Scientist: The target is the copper chaperone CopZ from Actinomycetes: MAEKVTLKVLGMDCTGCEQRLGTALRRLEGVSEATADHVTGDLTLRYDPAITTRAALIERVQTAGYEVGGGSGK

The starting antibody Fv, with its heavy chain (HC) and light chain (LC) each numbered sequentially, is: VH: EVQLVQSGAEVKKPGSSVKVSCKASGYTFTGGYMHWVRQAPGQGLEWIGEIDIVYGDAKYNQKFKDRATLTVDKSTSTAYMELSSLRSEDTAVYYCARMNLLREGVVLDVWGQGTLVTVSS VL: DIQMTQSPSSVSASVGDRVTITCKASQSVGYAVAWYQQKPGKSPKLLIYKVGFLASGVPSRFSDSGSGTDFTLTISSLQPEDFATYFCQQYWGISQTFGGGTKVEIK

Predicted structure:
Amino acid sequence: MAEKVTLKVLGMDCTGCEQRLGTALRRLEGVSEATADHVTGDLTLRYDPAITTRAALIERVQTAGYEVGGGSGK
Amino acid sequence: EVQLVQSGAEVKKPGSSVKVSCKASGYTFTGGYMHWVRQAPGQGLEWIGEIDIVYGDAKYNQKFKDRATLTVDKSTSTAYMELSSLRSEDTAVYYCARMNLLREGVVLDVWGQGTLVTVSS
Amino acid sequence: DIQMTQSPSSVSASVGDRVTITCKASQSVGYAVAWYQQKPGKSPKLLIYKVGFLASGVPSRFSDSGSGTDFTLTISSLQPEDFATYFCQQYWGISQTFGGGTKVEIK
Repeated sequence: MAEKVTLKVLGMDCTGCEQRLGTALRRLEGVSEATADHVTGDLTLRYDPAITTRAALIERVQTAGYEVGGGSGK
Repeated sequence: EVQLVQSGAEVKKPGSSVKVSCKASGYTFTGGYMHWVRQAPGQGLEWIGEIDIVYGDAKYNQKFKDRATLTVDKSTSTAYMELSSLRSEDTAVYYCARMNLLREGVVLDVWGQGTLVTVSS
Repeated sequence: DIQMTQSPSSVSASVGDRVTITCKASQSVGYAVAWYQQKPGKSPKLLIYKVGFLASGVPSRFSDSGSGTDFTLTISSLQPEDFATYFCQQYWGISQTFGGGTKVEIK
């Protein structure tokens, strides 16, 4: 069953940032949707929890050069 | 300290290829993007492309799309830029530059020392 | 591609002068502009990004302003080490473009 999560991403200040992050997350196995919005800082993901985890999603954001924030950084 | 160390200067003939290396040290080469930028003598800066370190996926300036190839070797923390079908106007200093997170932006914060490529007949 | 038109191409100035350099983008780039300093024989060095964010170790005499299409770098009181070439860069899209550069020379 696919799950949906929205992560708050810091350092996303351009449309190129949206495209890099979206592409990076969509390449991750188990991710079916990844949409970034530089105005809100939101990264909205749909993923299969049998294949990947929220922690792996956050790690991929970090390895793309962005920081996950929004007060809950877990 | 974070450093990008590039391979040495090269002299090439027209029609040949060059491959410039960029070895990263002082940080973990497991993510982010590496950019390549060139500067012809007395001229400004021209972006060649970027490569995603995790997947090795590259995007190119349209001008170089058919001649440039960006690659990475994570086991040696080294990025590479290859430019084929060289012409005299490709004579330039070639830079690698790290795109990294700064507190509130993502910009080119660390640059290699540059590699002079001279293309002459 | 987003074009960055930088002016002037050179400026002659004395130590203590105020120097102003401008860049104009061919379309809105929000605040996604960075400025670099380059000395002869050296690689570019990041000065400022995202309008107002100084890179580590950059003196406060460097500032910038603007949004959208019109951007300005200011050196409030030129020092001997500031004689260099300066470039603006847009990082709005995937494709990066730089201004043509401004050489700041001793008068």

Colleague: All the structures and binding outcomes we discuss are computed predictions, not measurements.

Scientist: Tell me whether HC Y55W/LC I94T affects binding.

Colleague: It seems to: predicted binding weakens. In CDR-H2, tryptophan keeps the tyrosine's packing against target A24, R27 and R60, adding L28 and a hydrogen bond to the A24 backbone. HC R103 also gains a salt bridge to target E67. In CDR-L3, however, isoleucine covers target G16, Q19 and R20, while threonine retains only Q19. That loss may outweigh the gains, but the two changes aren't separated.

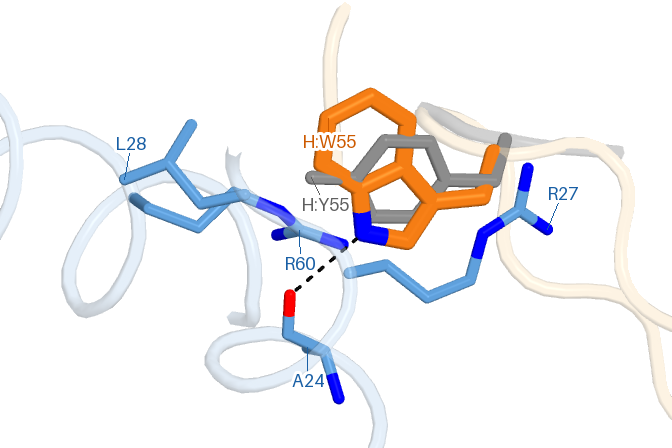
HC Y55W beside target A24, R27, L28 and R60, with the old side chain gray, the new one orange and target residues blue. The close-ups each come from a single predicted structure, whose polar contacts are dashed; only those that persist from model to model count as bonds in the text.

Scientist: What happens to binding if we go with HC Y33L?

Colleague: It is predicted to get weaker. This CDR-H1 tyrosine lies against target R20 and A64 and hydrogen-bonds to the R20 backbone. Leucine, shorter and without a hydroxyl, keeps only the R20 packing. HC V54 also loses target R60, and HC Y55 loses target A24.

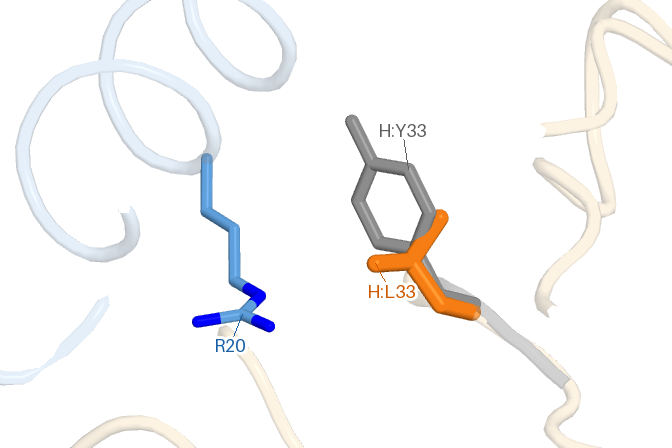
HC Y33L near target R20, with the old binder laid onto the new pose.

Scientist: Does HC A58T/LC G93T make the binder less effective?

Colleague: No, it is predicted to be more effective, and both changes carry forward in the best design so far. The contacts don't explain why. HC 58, in CDR-H2, has no stable contact before or after, and LC 93, in CDR-L3, only grazes target T15, G16 and R20 either way. HC Y55 even loses its packing against target A24.

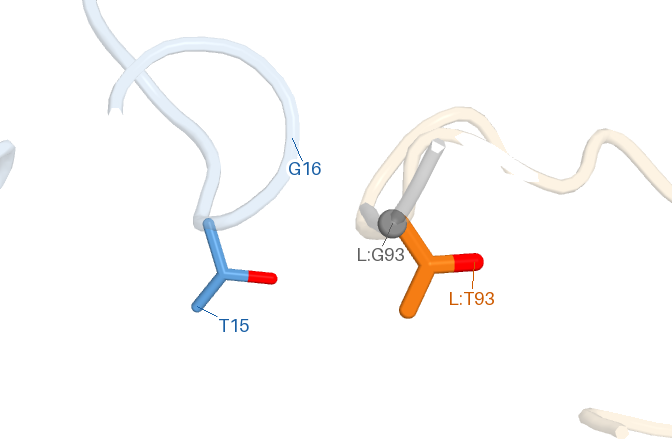
LC G93T beside target T15 and G16.

Scientist: What is the expected outcome of HC G32A relative to that new best design?

Colleague: Binding is likely impaired. The CDR-H1 glycine makes a backbone-to-backbone hydrogen bond with target T63, whereas alanine holds no lasting contact. Glycine may permit a backbone shape or a close approach that even a methyl group hinders.

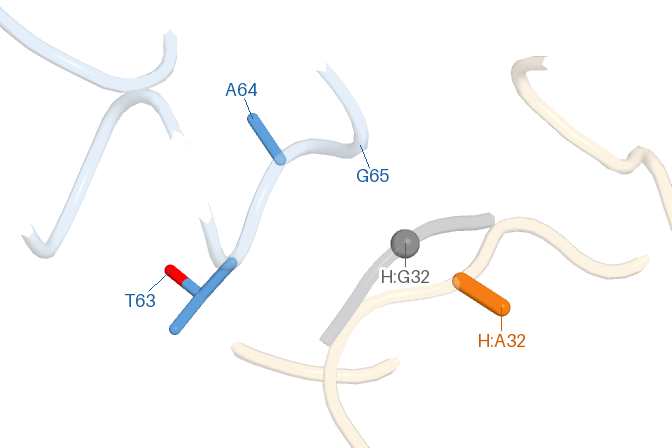
HC G32A with target T63, A64 and G65.

Scientist: Describe how predicted affinity responds to HC E50Y/D52Y.

Colleague: It falls sharply. These CDR-H2 acids each form a salt bridge, HC E50 with target R20 and HC D52 with target R60. The variant can't be placed reliably on the target, so its contacts are unknown. Replacing two negative charges with bulky neutral rings plausibly suits these arginines poorly.

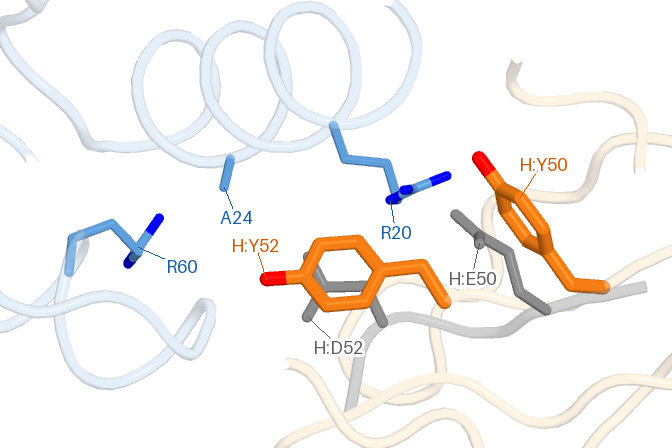
HC E50Y/D52Y with target R20, A24 and R60.

Scientist: Tell me whether HC E50S affects binding.

Colleague: It seems to: predicted binding weakens greatly. Glutamate both lies against target R20 and pairs with its charge, while the short, neutral serine does neither. This single change adds no bulk, which suggests that the acid's interaction matters in itself.

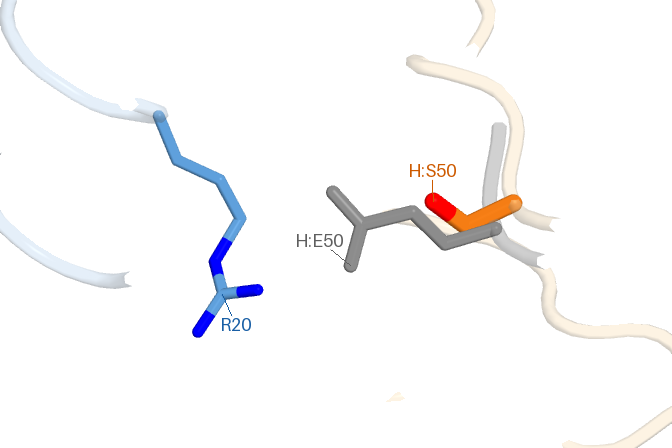
HC E50S near target R20.

Scientist: What happens with HC G32T/V106F?

Colleague: Modelled binding gets weaker. Threonine only brushes target T63, losing the glycine's backbone hydrogen bond as alanine does. In CDR-H3, valine rests on target Y66, but phenylalanine lies against C17 and R20 instead. HC V54 also loses target R60. Either change could be responsible, though the result fits a preference for glycine at HC 32.

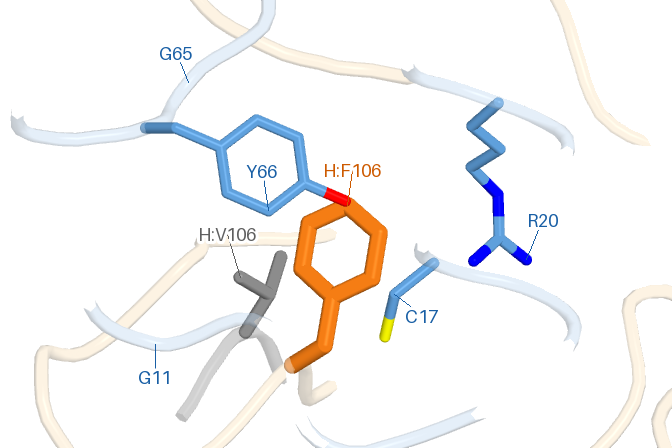
HC V106F with target G11, C17, R20, G65 and Y66.

Scientist: Does HC Y55E/M99P make the binder less effective?

Colleague: Yes, according to the prediction. HC Y55 packs against target R27 and R60 and has a backbone hydrogen bond to R27, while glutamate scarcely reaches either. In CDR-H3, proline gives up methionine's packing against target R20. HC L101 loses target Y66, and HC E104 comes near the like-charged target D13, although HC V106 gains target R20. Proline may reshape the loop, but its effect isn't isolated.

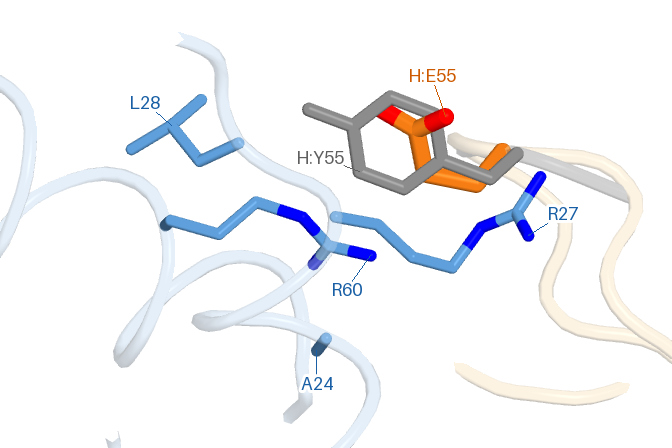
HC Y55E with target A24, R27, L28 and R60.

Scientist: What should we expect from HC Y33L, this time made on the best design so far?

Colleague: Binding is likely impaired again. Here the tyrosine packs against target R20 and A64 without the earlier hydrogen bond, and leucine keeps only R20. Losing A64 is common to both comparisons, so the ring's reach may matter more than that bond.

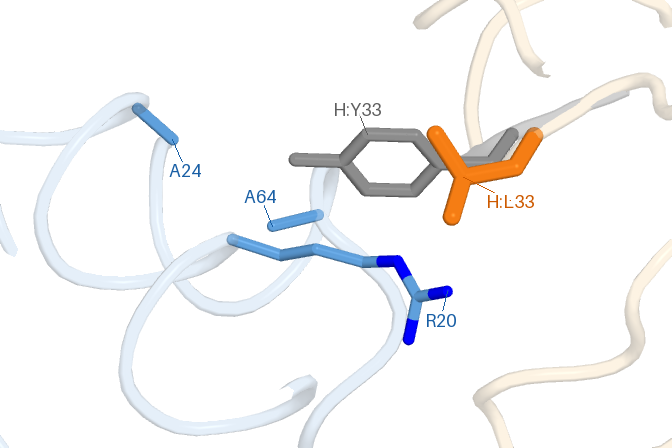
HC Y33L with target R20, A24 and A64.

Scientist: Describe the effect of HC E50D/M99W on predicted affinity.

Colleague: It falls. The shorter aspartate keeps the salt bridge to target R20 but loses the packing, and tryptophan sits against target Y66 instead of R20. LC I94 gains a backbone hydrogen bond to that arginine. My inference is that target R20 needs side chains packed around it as well as a countercharge.

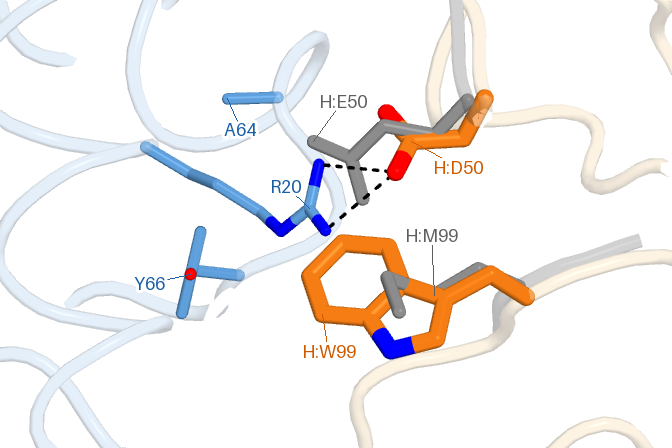
HC E50D/M99W with target R20, A64 and Y66.

Scientist: Tell me whether HC M99E affects binding.

Colleague: It seems to: predicted binding is much weaker, even though glutamate replaces methionine's packing with a salt bridge to target R20. HC L101 loses target Y66, HC V54 loses target R60, and HC E104 approaches target D13, acid to acid. With HC E50 already pairing with the arginine, a second acid may not repay the cost of shedding its water and replacing a nonpolar contact.

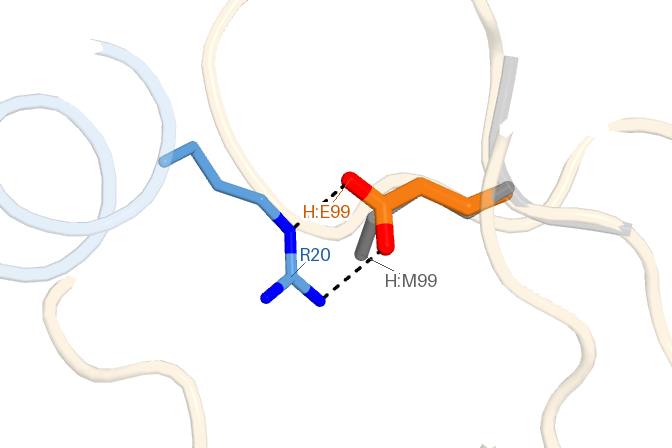
HC M99E near target R20, with the old binder laid onto the new pose.

Scientist: What happens if we go with HC M99Y/V106T?

Colleague: Binding is expected to get weaker. The two positions trade partners: HC 99 leaves target R20 to hydrogen-bond with Y66, while HC 106 leaves target Y66 to rest against R20. HC Y55 gains target L28, but HC L101 again loses target Y66. The original nonpolar arrangement seems a better fit, though neither change can be blamed alone.

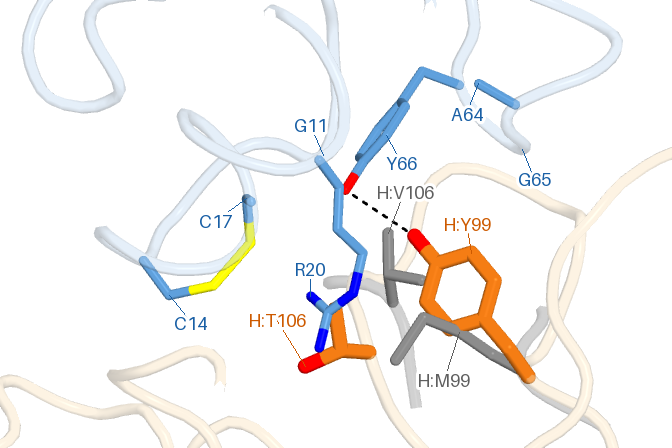
HC M99Y/V106T with target G11, C14, C17, R20, A64, G65 and Y66.

Scientist: Does LC T93S make the binder less effective?

Colleague: No, it is predicted to be about equally effective, so threonine stays. Both residues skim target T15 and G16. Serine drops a faint contact with target R20, and HC K59 gains a hydrogen bond to target T23. Threonine's methyl group appears to matter little.

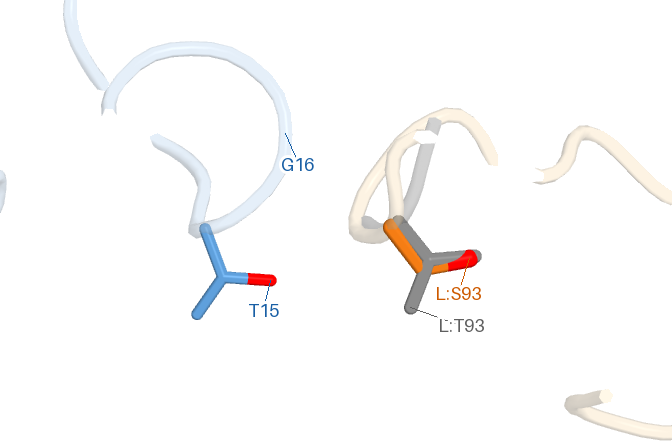
LC T93S beside target T15 and G16.

Scientist: Give me the expected outcome of LC W92N/T93N against the best design so far.

Colleague: Binding is likely comparable, and neither change is kept. At LC 92, asparagine loses tryptophan's packing against target T15 and H38, but retains C14 and the backbone hydrogen bonds to T15 and G16, and adds hydrogen bonds to T15. LC N93 remains marginal, grazing target T15 and G16. HC L101 gains target G11, and LC Y91 hydrogen-bonds to target D13. This stretch of CDR-L3 may rely mainly on its backbone, or the new contacts may offset the lost ring.

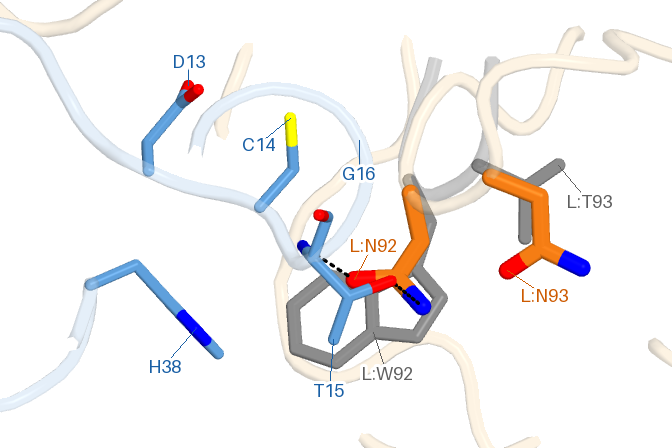
LC W92N/T93N with target D13, C14, T15, G16 and H38.

Scientist: Describe how predicted affinity responds to HC Y55E/V106Y.

Colleague: It falls. Glutamate forms a salt bridge with target R27, but gives up the backbone hydrogen bond there and the packing against R27 and R60. The new HC Y106 keeps target Y66, adding G65 and a hydrogen bond to the A64 backbone. Both variants with HC Y55E fare worse, hinting that a ring suits these arginines better, but each carries a second change.

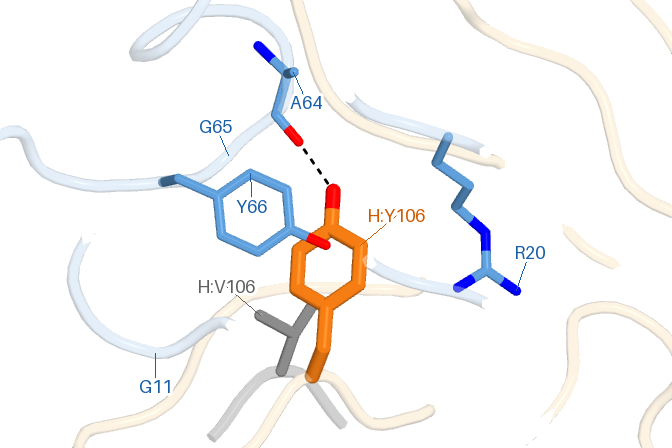
HC V106Y with target G11, R20, A64, G65 and Y66.

Scientist: Tell me whether HC D52E affects binding.

Colleague: It seems to: predicted binding improves, and the change joins the best design so far. Both acids form a salt bridge with target R60, on a helix, so no new contact explains the gain. Glutamate's extra methylene may let the charges meet with less strain.

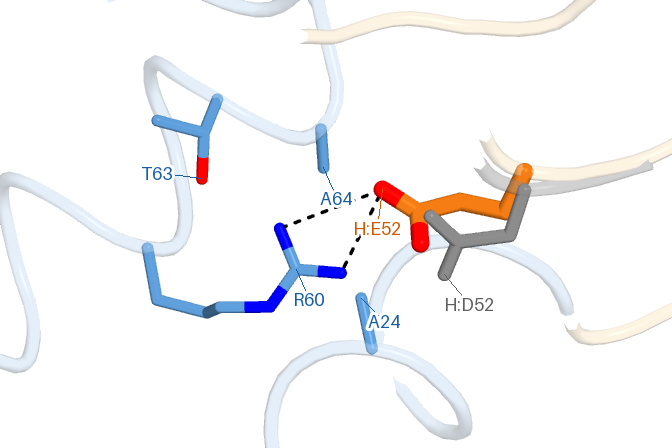
HC D52E with target A24, R60, T63 and A64.

Scientist: What happens to binding with LC Y91M/Q96D?

Colleague: It is predicted to get weaker. In CDR-L3, methionine only brushes target C14, as tyrosine does. Glutamine lightly touches target R20, but aspartate makes no stable contact despite its complementary charge. HC V106 loses target Y66, so the cost may be indirect.

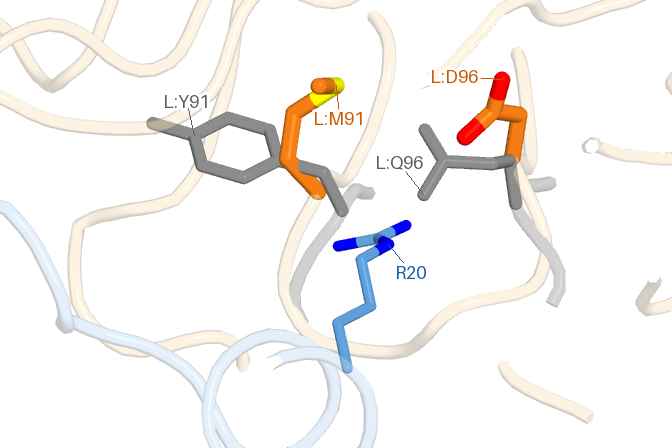
LC Y91M/Q96D near target R20.

Scientist: Which design is best overall?

Colleague: The one carrying HC D52E/A58T and LC G93T. It is predicted to bind far better than the start, with a confidently modelled interface: VH: EVQLVQSGAEVKKPGSSVKVSCKASGYTFTGGYMHWVRQAPGQGLEWIGEIEIVYGDTKYNQKFKDRATLTVDKSTSTAYMELSSLRSEDTAVYYCARMNLLREGVVLDVWGQGTLVTVSS VL: DIQMTQSPSSVSASVGDRVTITCKASQSVGYAVAWYQQKPGKSPKLLIYKVGFLASGVPSRFSDSGSGTDFTLTISSLQPEDFATYFCQQYWTISQTFGGGTKVEIK

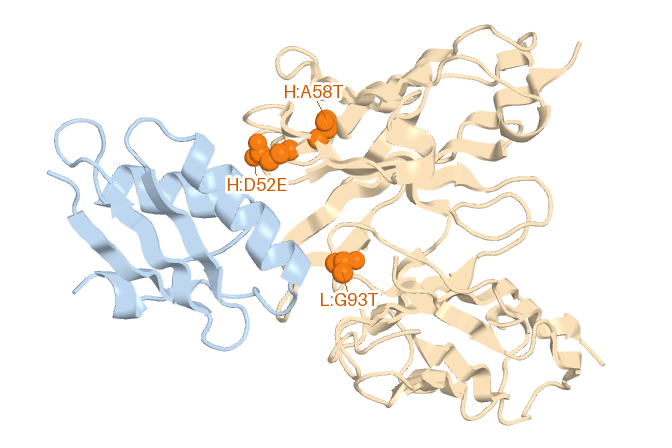
The final complex, with the target pale blue, the binder pale orange and the side chains that differ from the start as orange spheres.

Scientist: What does this target want from a binder?

Colleague: The predictions favor meeting its helical arginines with both charge and packing. Target R20 takes an acid, HC E50, surrounded by aromatic HC Y33 and nonpolar HC M99 and LC I94. Target R60 pairs with HC 52, preferably glutamate, and target R27 with HC D57. HC Y55 lies against both, and HC V54 against target R60.

Around these, the predictions favor glycine at HC 32 for the backbone bond to target T63, and nonpolar HC L101 and V106 against target Y66. The backbone of LC 92 holds target T15 and G16, with some freedom in the side chains at LC 92 and 93.

They argue against removing the acid at HC 50, adding one at HC 99, putting a side chain on HC 32 or swapping the HC 33 ring for leucine. A new salt bridge or hydrogen bond is no assurance of better predicted binding when existing packing is lost.